# Side-chain edits to an antibody Fv against a DUF4878 domain-containing protein

An arginine on a strand, close to a group of hydrophobic side chains, marked the site examined on this DUF4878 domain-containing protein from Mycolicibacterium. The binder was an antibody Fv. All structures and binding outcomes were computed, and none was measured in an assay.

Target sequence: MLIGRSHWSALIAMAGVLVACGPSGSSEDSPEHAVQRHIAAAKAGDVSALRSGTCGALAAMMQPRSDVEVRQEFASLYQAGPDVLSVDPESPGVKRTVTGHYTNATDLEISFTVEDRDGWKICEIRRGNGIFGPLPGPFEP

Starting Fv: VH: QVQLVQSGAEVKKPGASVKVSCKAFGYSSLGPYVHWVRQAPGQGLEWVGWINLNSGKTNYAQKFQGRVTMTRDTSISTAYMELSRLRSDDTAVYYCARSLLLDYPFDIWGQGTMVTVSS VL: DIQMTQSPSSVSASVGDRVTIACRASESIGNLLNWYQQRPGKAPQLLIYAASYLESGVPSRFSGSGSGTDFTLTINSLQPEDFATYYCQQSLSDPRTFGGGTKLEIK

The predicted pose of the binder on its target:
Amino acid sequence: MLIGRSHWSALIAMAGVLVACGPSGSSEDSPEHAVQRHIAAAKAGDVSALRSGTCGALAAMMQPRSDVEVRQEFASLYQAGPDVLSVDPESPGVKRTVTGHYTNATDLEISFTVEDRDGWKICEIRRGNGIFGPLPGPFEP
Amino acid sequence: QVQLVQSGAEVKKPGASVKVSCKAFGYSSLGPYVHWVRQAPGQGLEWVGWINLNSGKTNYAQKFQGRVTMTRDTSISTAYMELSRLRSDDTAVYYCARSLLLDYPFDIWGQGTMVTVSS
Amino acid sequence: DIQMTQSPSSVSASVGDRVTIACRASESIGNLLNWYQQRPGKAPQLLIYAASYLESGVPSRFSGSGSGTDFTLTINSLQPEDFATYYCQQSLSDPRTFGGGTKLEIK
């Protein structure tokens, strides 16, 4: 009669279920993934994906440009990174900030404003700024 | 925070040349356009041209074509504007300003460099 | 070249007033219109881009509208710190061109 060991059997079953949960899956639409898709589209020259993945001010500024112009502007923007993405610690909402960091330029940041508009889309790109302490005088390195 | 710091004021005679520098601090030598904009005393803003810091490509307003040269030294994150054959109506504050993409606004400006051309 | 015509050239108003500044492009620029604020003795600062989008940190009393050739900057509750000169600028094509400026004076 195995009923008297249900506590131990339940723990084993829970462990087995945890092993079955892989890293792949349902999280393909997130602020981070929207930025990853955007960077990949830029590197690949996929202008259709660049346009459909954008919104707001960024989409408005891209709209009057030819596909050749868009491809050229974005082609080199992400060649050196960012390498690591972080997302703002925010309450649930439709607007998030994703910050890109560069392994070879630790003072460099790029910020993406993303919104959920039938999927996460990039509405603004800004070059982020760290404060590096007092500036040198105008004539000193 | 990104800052653009420009070289100091210049006093020149007509016919001379001036070279103004614009050094980026706080980061990014990556790909921005540096624009040059001037403002004569009591006057509005006038675009001179841009340089792409990555490619070195330039474009100048027709008014300055043949008198202006924009260059950069990426090793020190610095852009330069040289204006030759100076005349009195070149007296102005010269600003550098950056845009991330060509169609982007000028979101960061240098403090300005006063260039005075007088005999 | 795209000419930018700005009006009025100056305006005098009281704290709390609503002020509007007009900018007209000589040909359609879509929404590629920026507004800058320049305080006396300072470099210009970005205020509004793409006709209607506020730059980060700009107070919500500022707004921009328009498309094509006709654009407006509005300050809905004028504050003492808004004393400055305002410029529009098109970013569709080279040469980048500015309006002539509007000097806002506080009574």

Numbering ran sequentially along each chain, not by an antibody scheme, and residues without a heavy-chain or light-chain label belonged to the target. Each variant was compared with its parent, the best design up to that point.

## The helical face and the heavy-chain loops

With heavy-chain Tyr33 to Arg, heavy-chain Tyr104 to Ile and light-chain Tyr49 to Asn, predicted affinity fell. In that order, the tyrosines had hydrogen-bonded to Glu73, rested on Leu58 and Met61, and covered Ala57 and Met61 while hydrogen-bonding to Glu124. The variant could not be placed reliably, and no single edit could be blamed.

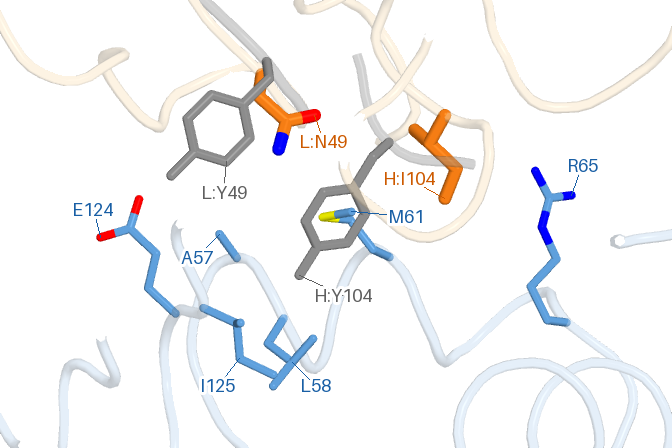
Heavy-chain Tyr104 to Ile and light-chain Tyr49 to Asn, with old side chains gray, new ones orange and target residues, including Ala57, Leu58, Met61 and Glu124, blue. These views use one predicted model apiece and draw its polar contacts as dashes; a bond that most other predictions lack is treated as absent in the text.

The affinity of the heavy-chain Val34 to Met variant was estimated to be lower than the parent's. This CDR-H1 valine had no persistent target contact and the variant's pose was uncertain, so contacts offered no explanation.

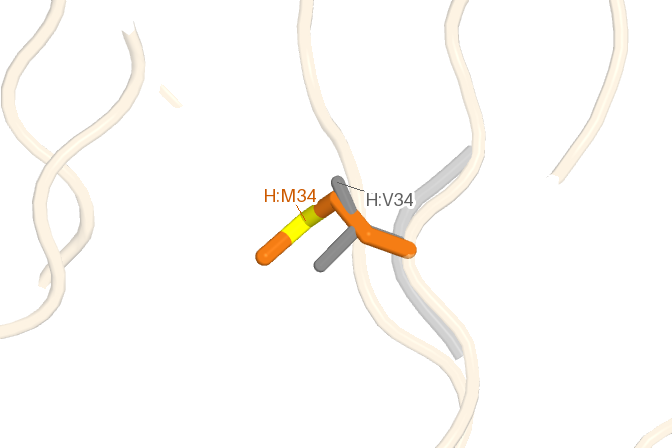
Heavy-chain Val34 to Met, laid onto the parent's pose, with no target residue near enough to draw.

Heavy-chain Asp103 to Ser with heavy-chain Tyr104 to Phe gave a far better predicted binder, which became the parent. The serine still lay against Arg65, without the aspartate's salt bridge, and the phenylalanine stayed on Leu58 and Met61. A ring lacking the hydroxyl may have suited that nonpolar helical patch, although neither edit was tested alone. The pose shifted, bringing heavy-chain Leu30 onto Arg127 and taking heavy-chain Tyr33 off Glu73.

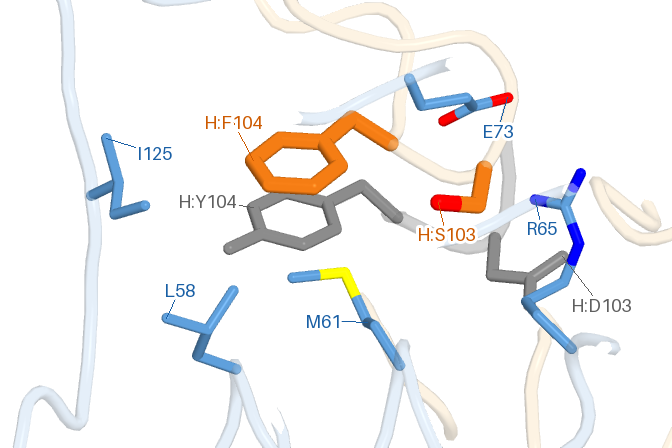
Heavy-chain Asp103 to Ser and Tyr104 to Phe, with target Leu58, Met61 and Arg65.

Binding was evaluated again for heavy-chain Val34 to Met, which was now predicted to help and was carried forward. Neither side chain held a steady target contact, but the Fv moved: heavy-chain Leu30 reached Ile110, and the backbone of heavy-chain Ser99 hydrogen-bonded to Arg127. The effect was presumably indirect and, given the earlier result, dependent on the CDR-H3 sequence.

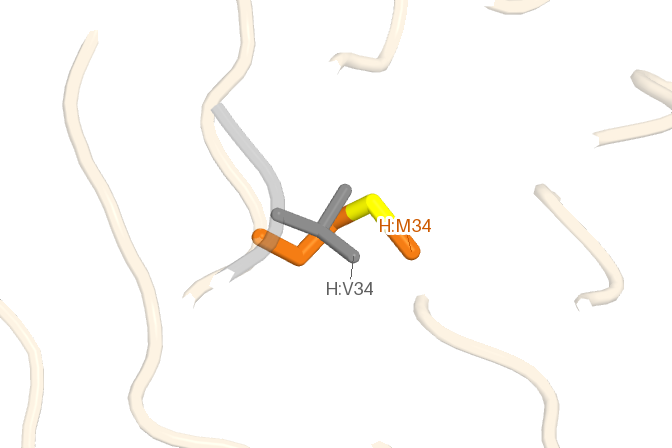
Heavy-chain Val34 to Met, with no target residue within drawing range.

## The strands and the adjoining helical surface

Our calculations indicated that heavy-chain Arg98 to Trp was roughly neutral toward complex formation, and the parent was retained. Tryptophan packed against Arg127, replacing a close approach of like charges. However, heavy-chain Leu30 lost Tyr102, Ile110 and its backbone hydrogen bond to Arg127, which may have cancelled any benefit.

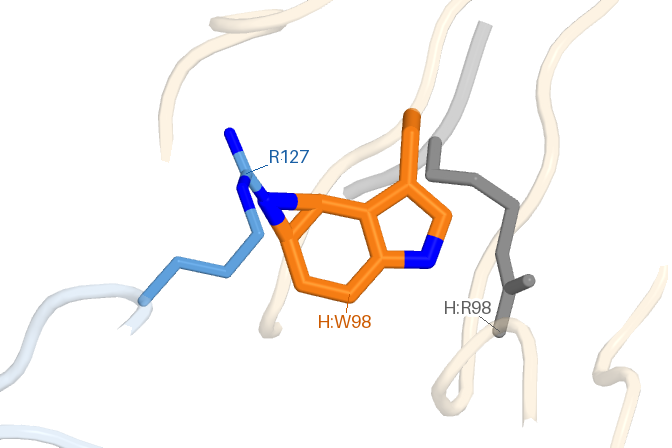
Heavy-chain Arg98 to Trp, with target Arg127.

As for heavy-chain Leu30 to Asp with light-chain Tyr53 to Trp and Ser56 to His, the variant was predicted to bind more loosely. The aspartate lay on Ala80, whereas leucine had covered Tyr102 and Ile110, and the salt bridge from heavy-chain Asp107 to Arg127 disappeared. The tryptophan kept the contacts with Gly56 and Ala57, and the histidine gained a hydrogen bond to Glu124. Placing a charge at a hydrophobic patch was a plausible, though not isolated, cause.

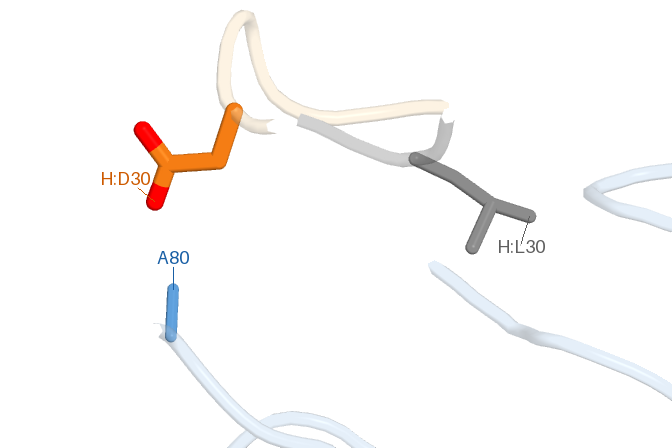
Heavy-chain Leu30 to Asp, with target Ala80 and the parent laid onto the new pose.

With heavy-chain Phe104 to Tyr and light-chain Leu32 to Tyr, computed affinity fell sharply. The phenylalanine had contacted Leu58 and Met61, and the leucine Met61 and Pro64. No dependable pose emerged, so a poor fit of the added hydroxyls and bulk around Met61 remained a conjecture.

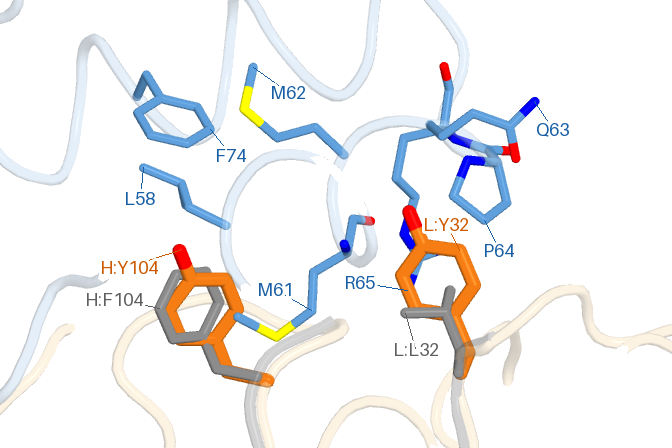
Heavy-chain Phe104 to Tyr and light-chain Leu32 to Tyr, laid onto the parent's pose, with target Leu58, Met61 and Pro64.

The variant combining heavy-chain Ser103 to Tyr with light-chain Asn31 to Lys and Leu92 to Gln had a higher estimated affinity and became the parent. The tyrosine reached Glu69 as well as Arg65, and the glutamine added a side-chain hydrogen bond to Arg65 alongside the existing backbone one. The lysine only grazed Ala60, while heavy-chain Tyr33 regained Glu73. Neutral polar side chains may have suited this charged region, but their contributions were not separated.

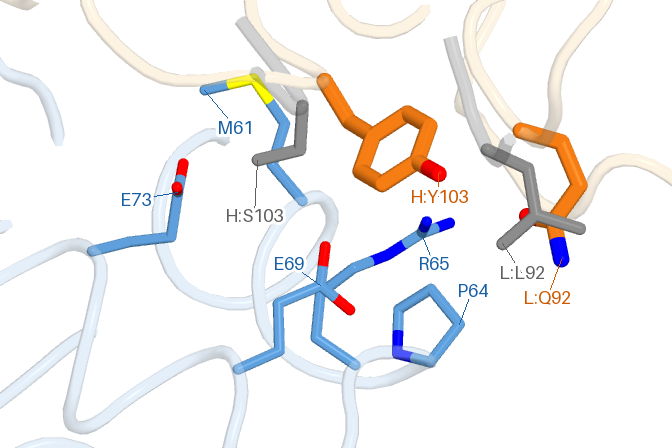
Heavy-chain Ser103 to Tyr and light-chain Leu92 to Gln, with target Pro64, Arg65 and Glu69.

## The surroundings of Arg127 and Arg65

Heavy-chain Leu100 to Phe with light-chain Gln92 to Leu gave a worse predicted binder. The phenylalanine kept Leu77 and Ile125 but lost Arg127, which also parted from its polar partners, heavy-chain Leu30, Ser99 and Asp107. The light-chain leucine exchanged the side-chain hydrogen bond to Arg65 for contact with Pro64.

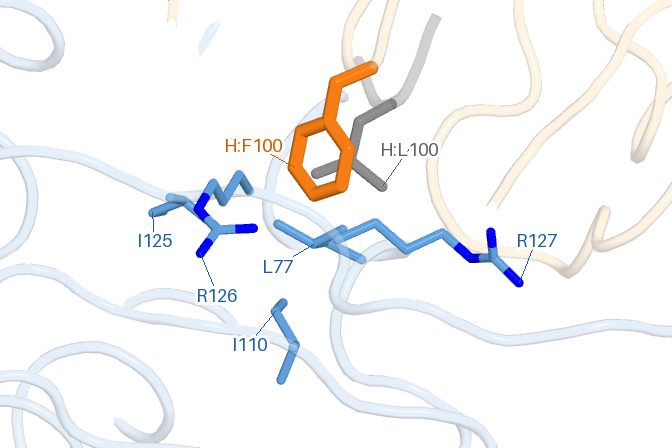
Heavy-chain Leu100 to Phe, with target Leu77, Ile125 and Arg127.

Binding was evaluated for heavy-chain Leu30 to Glu with heavy-chain Asp107 to Glu, a pair predicted to hurt. The first glutamate gave up the leucine's packing on Tyr102, Leu108 and Ile110. The second kept its negative charge but not the salt bridge to Arg127, suggesting that geometry mattered as well as charge. Either loss could have contributed.

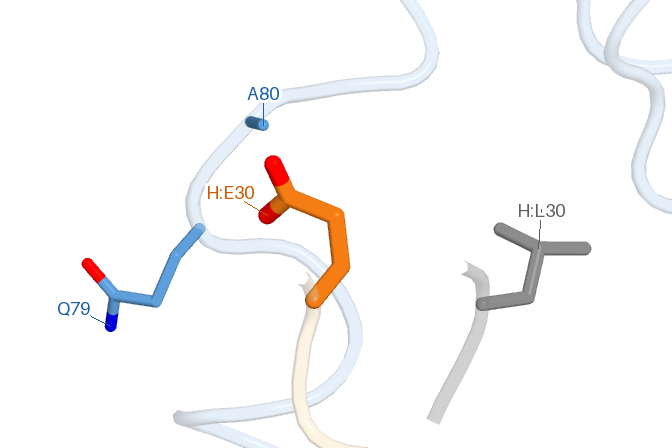
Heavy-chain Leu30 to Glu, with target Gln79 and Ala80 and the parent laid onto the new pose.

Our calculations indicated that light-chain Gln92 to Leu alone was about neutral, and glutamine was retained. Leucine again traded the side-chain hydrogen bond for Pro64 while keeping the backbone bond to Arg65. This pointed to heavy-chain Phe100 as the likelier liability in the earlier pair.

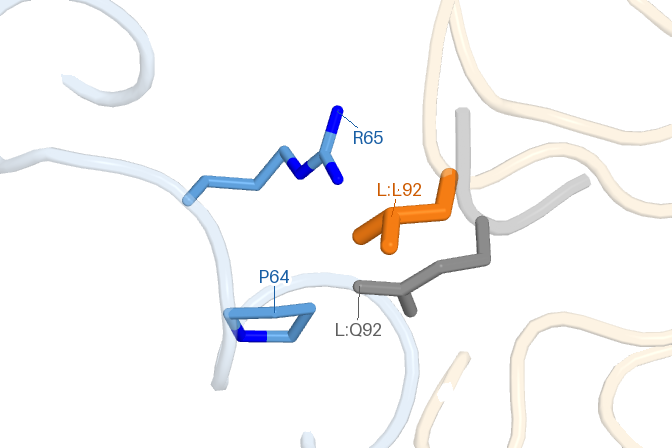
Light-chain Gln92 to Leu, with target Pro64 and Arg65.

In the case of heavy-chain Ser99 to Arg with heavy-chain Leu100 to Phe, modelled binding was far looser. The arginine kept the backbone bond to Arg127 and added a salt bridge to Glu73, while the phenylalanine added Ile110 and Arg126 to the leucine's contacts. These local gains did not explain the result, but the shifted pose cost light-chain contacts with Ala57, Arg126 and Phe139, perhaps because the bulkier loop seated differently.

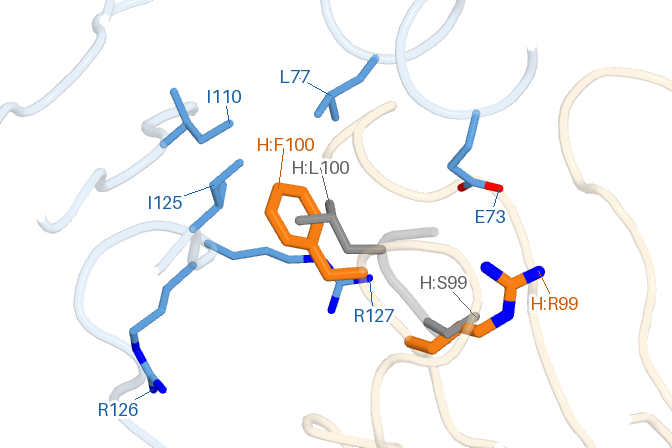
Heavy-chain Ser99 to Arg and Leu100 to Phe, with target Glu73, Leu77, Ile110 and Arg127.

## The rim and the centre of the interface

With heavy-chain Leu30 to Val, predicted affinity stayed about where it was, and leucine was kept. Valine held Tyr102 and Leu108 but not Ile110 or the backbone bond to Arg127. A smaller hydrophobic side chain therefore appeared sufficient.

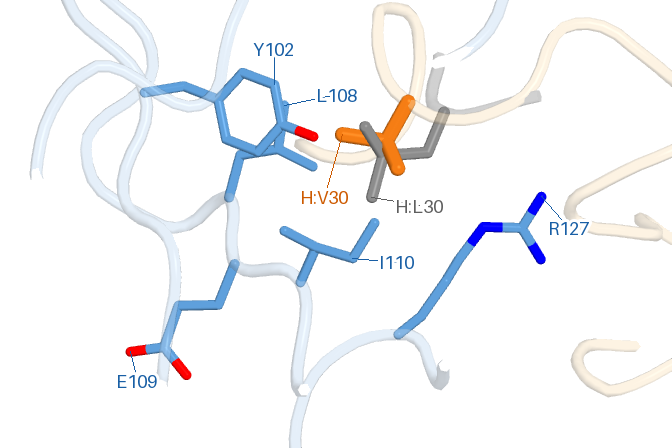
Heavy-chain Leu30 to Val, with target Tyr102, Leu108 and Ile110.

The affinity of the heavy-chain Tyr27 to Val variant was estimated to be close to the parent's. The tyrosine had only brushed the target, whereas valine lay against Arg127 and Gly128 and made a backbone hydrogen bond to Arg127. These contacts brought no evident advantage, and the edit was not adopted.

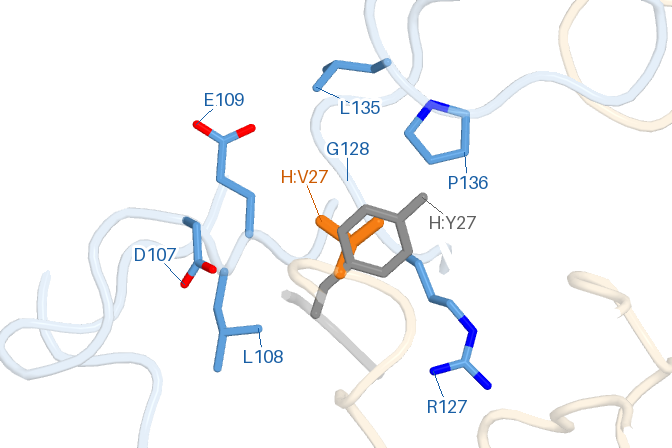
Heavy-chain Tyr27 to Val, with target Leu108, Arg127 and Gly128.

Light-chain Tyr53 to His gave essentially no change in predicted binding, and the parent stood. Histidine remained on Ala57 but lost Gly56 and the hydrogen bond to the Ala57 backbone, suggesting that those interactions contributed little.

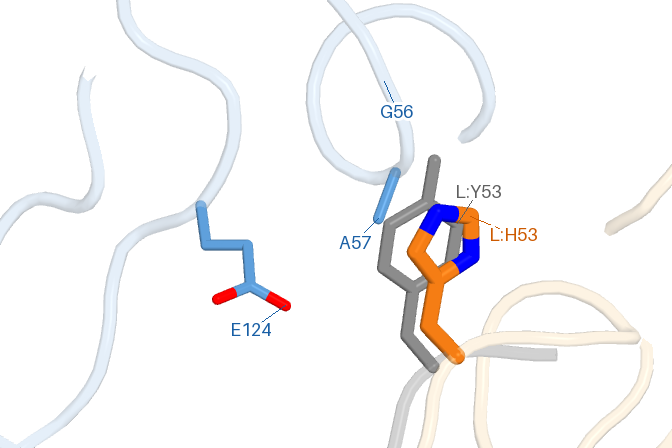
Light-chain Tyr53 to His, with target Gly56, Ala57 and Glu124.

Binding was evaluated for heavy-chain Ser29 to Phe with heavy-chain Leu100 to Phe, which together were predicted to hurt greatly. Heavy-chain position 29 made only glancing contact before and after. Heavy-chain Phe100 added Ile110, but the pose moved and Arg127 lost heavy-chain Ser99, Asp107 and Ile108, possibly through crowding by the ring.

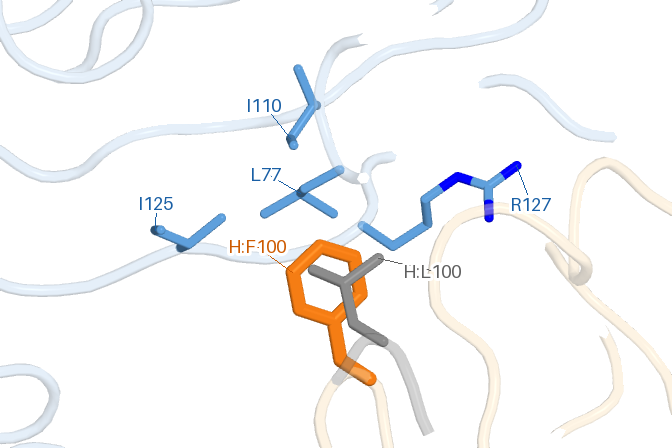
Heavy-chain Leu100 to Phe, with target Leu77, Ile110, Ile125 and Arg127.

Our calculations indicated that heavy-chain Ser99 to Gln with heavy-chain Phe104 to Trp disfavored complex formation. Glutamine preserved the backbone bond to Arg127, and tryptophan the packing on Leu58 and Met61. Both were larger than the residues they replaced, but the contacts did not account for the decline.

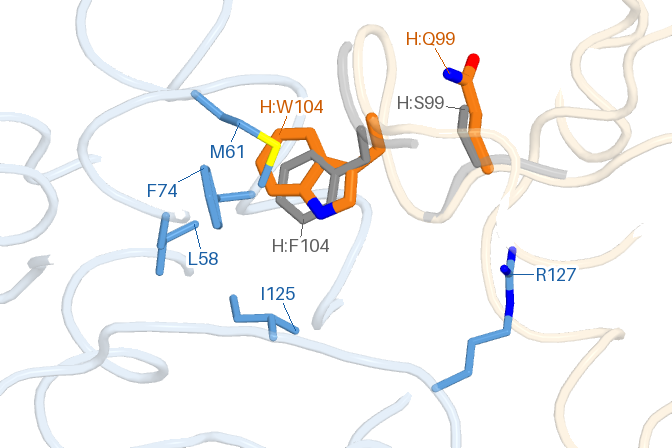
Heavy-chain Ser99 to Gln and Phe104 to Trp, with target Leu58, Met61 and Arg127.

## The whole interface

The best design carried heavy-chain Val34 to Met, Asp103 to Tyr and Tyr104 to Phe, with light-chain Asn31 to Lys and Leu92 to Gln. It was predicted to bind far better than the starting Fv, and its interface was modelled with confidence.

Final Fv: VH: QVQLVQSGAEVKKPGASVKVSCKAFGYSSLGPYMHWVRQAPGQGLEWVGWINLNSGKTNYAQKFQGRVTMTRDTSISTAYMELSRLRSDDTAVYYCARSLLLYFPFDIWGQGTMVTVSS VL: DIQMTQSPSSVSASVGDRVTIACRASESIGKLLNWYQQRPGKAPQLLIYAASYLESGVPSRFSGSGSGTDFTLTINSLQPEDFATYYCQQSQSDPRTFGGGTKLEIK

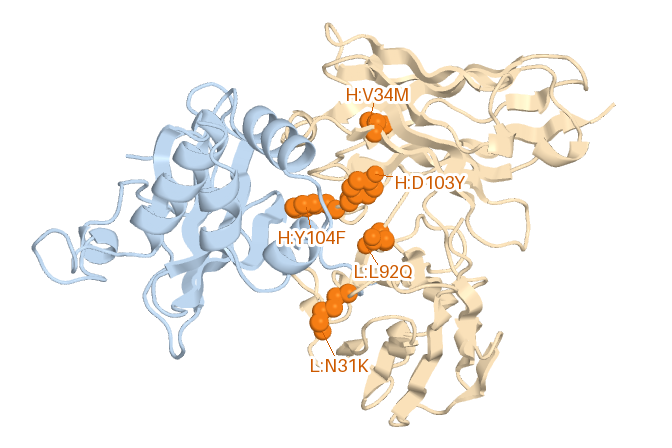
The final complex, with the target pale blue, the binder pale orange and side chains that differed from the start as orange spheres.

The predictions favored moderately sized hydrophobic side chains on the nonpolar patches: Leu or Val at heavy-chain position 30 against Tyr102 and Leu108, heavy-chain Leu100 against Leu77 and Ile125, and heavy-chain Phe104 against Leu58 and Met61. Heavy-chain Leu101 and light-chain Leu32 and Tyr49 extended this packing. Heavy-chain Met34 was favored only after CDR-H3 had changed.

In the favored arrangement, Arg127 was held by heavy-chain Asp107 and the backbone of heavy-chain Ser99, Arg126 by light-chain Glu55, and Glu73 by heavy-chain Tyr33. Arg65 needed no salt bridge, meeting heavy-chain Tyr103 and the backbone of light-chain position 92, where Gln and Leu served similarly. Heavy-chain positions 27 and 98 and light-chain position 53 tolerated the replacements tried.

The predictions argued against acidic residues at heavy-chain position 30, larger side chains at heavy-chain positions 99 and 100, and departures from Phe at heavy-chain position 104, although each warning rested on combined edits. Overall, they favored preserving the fit of both chains over adding local contacts through bulk.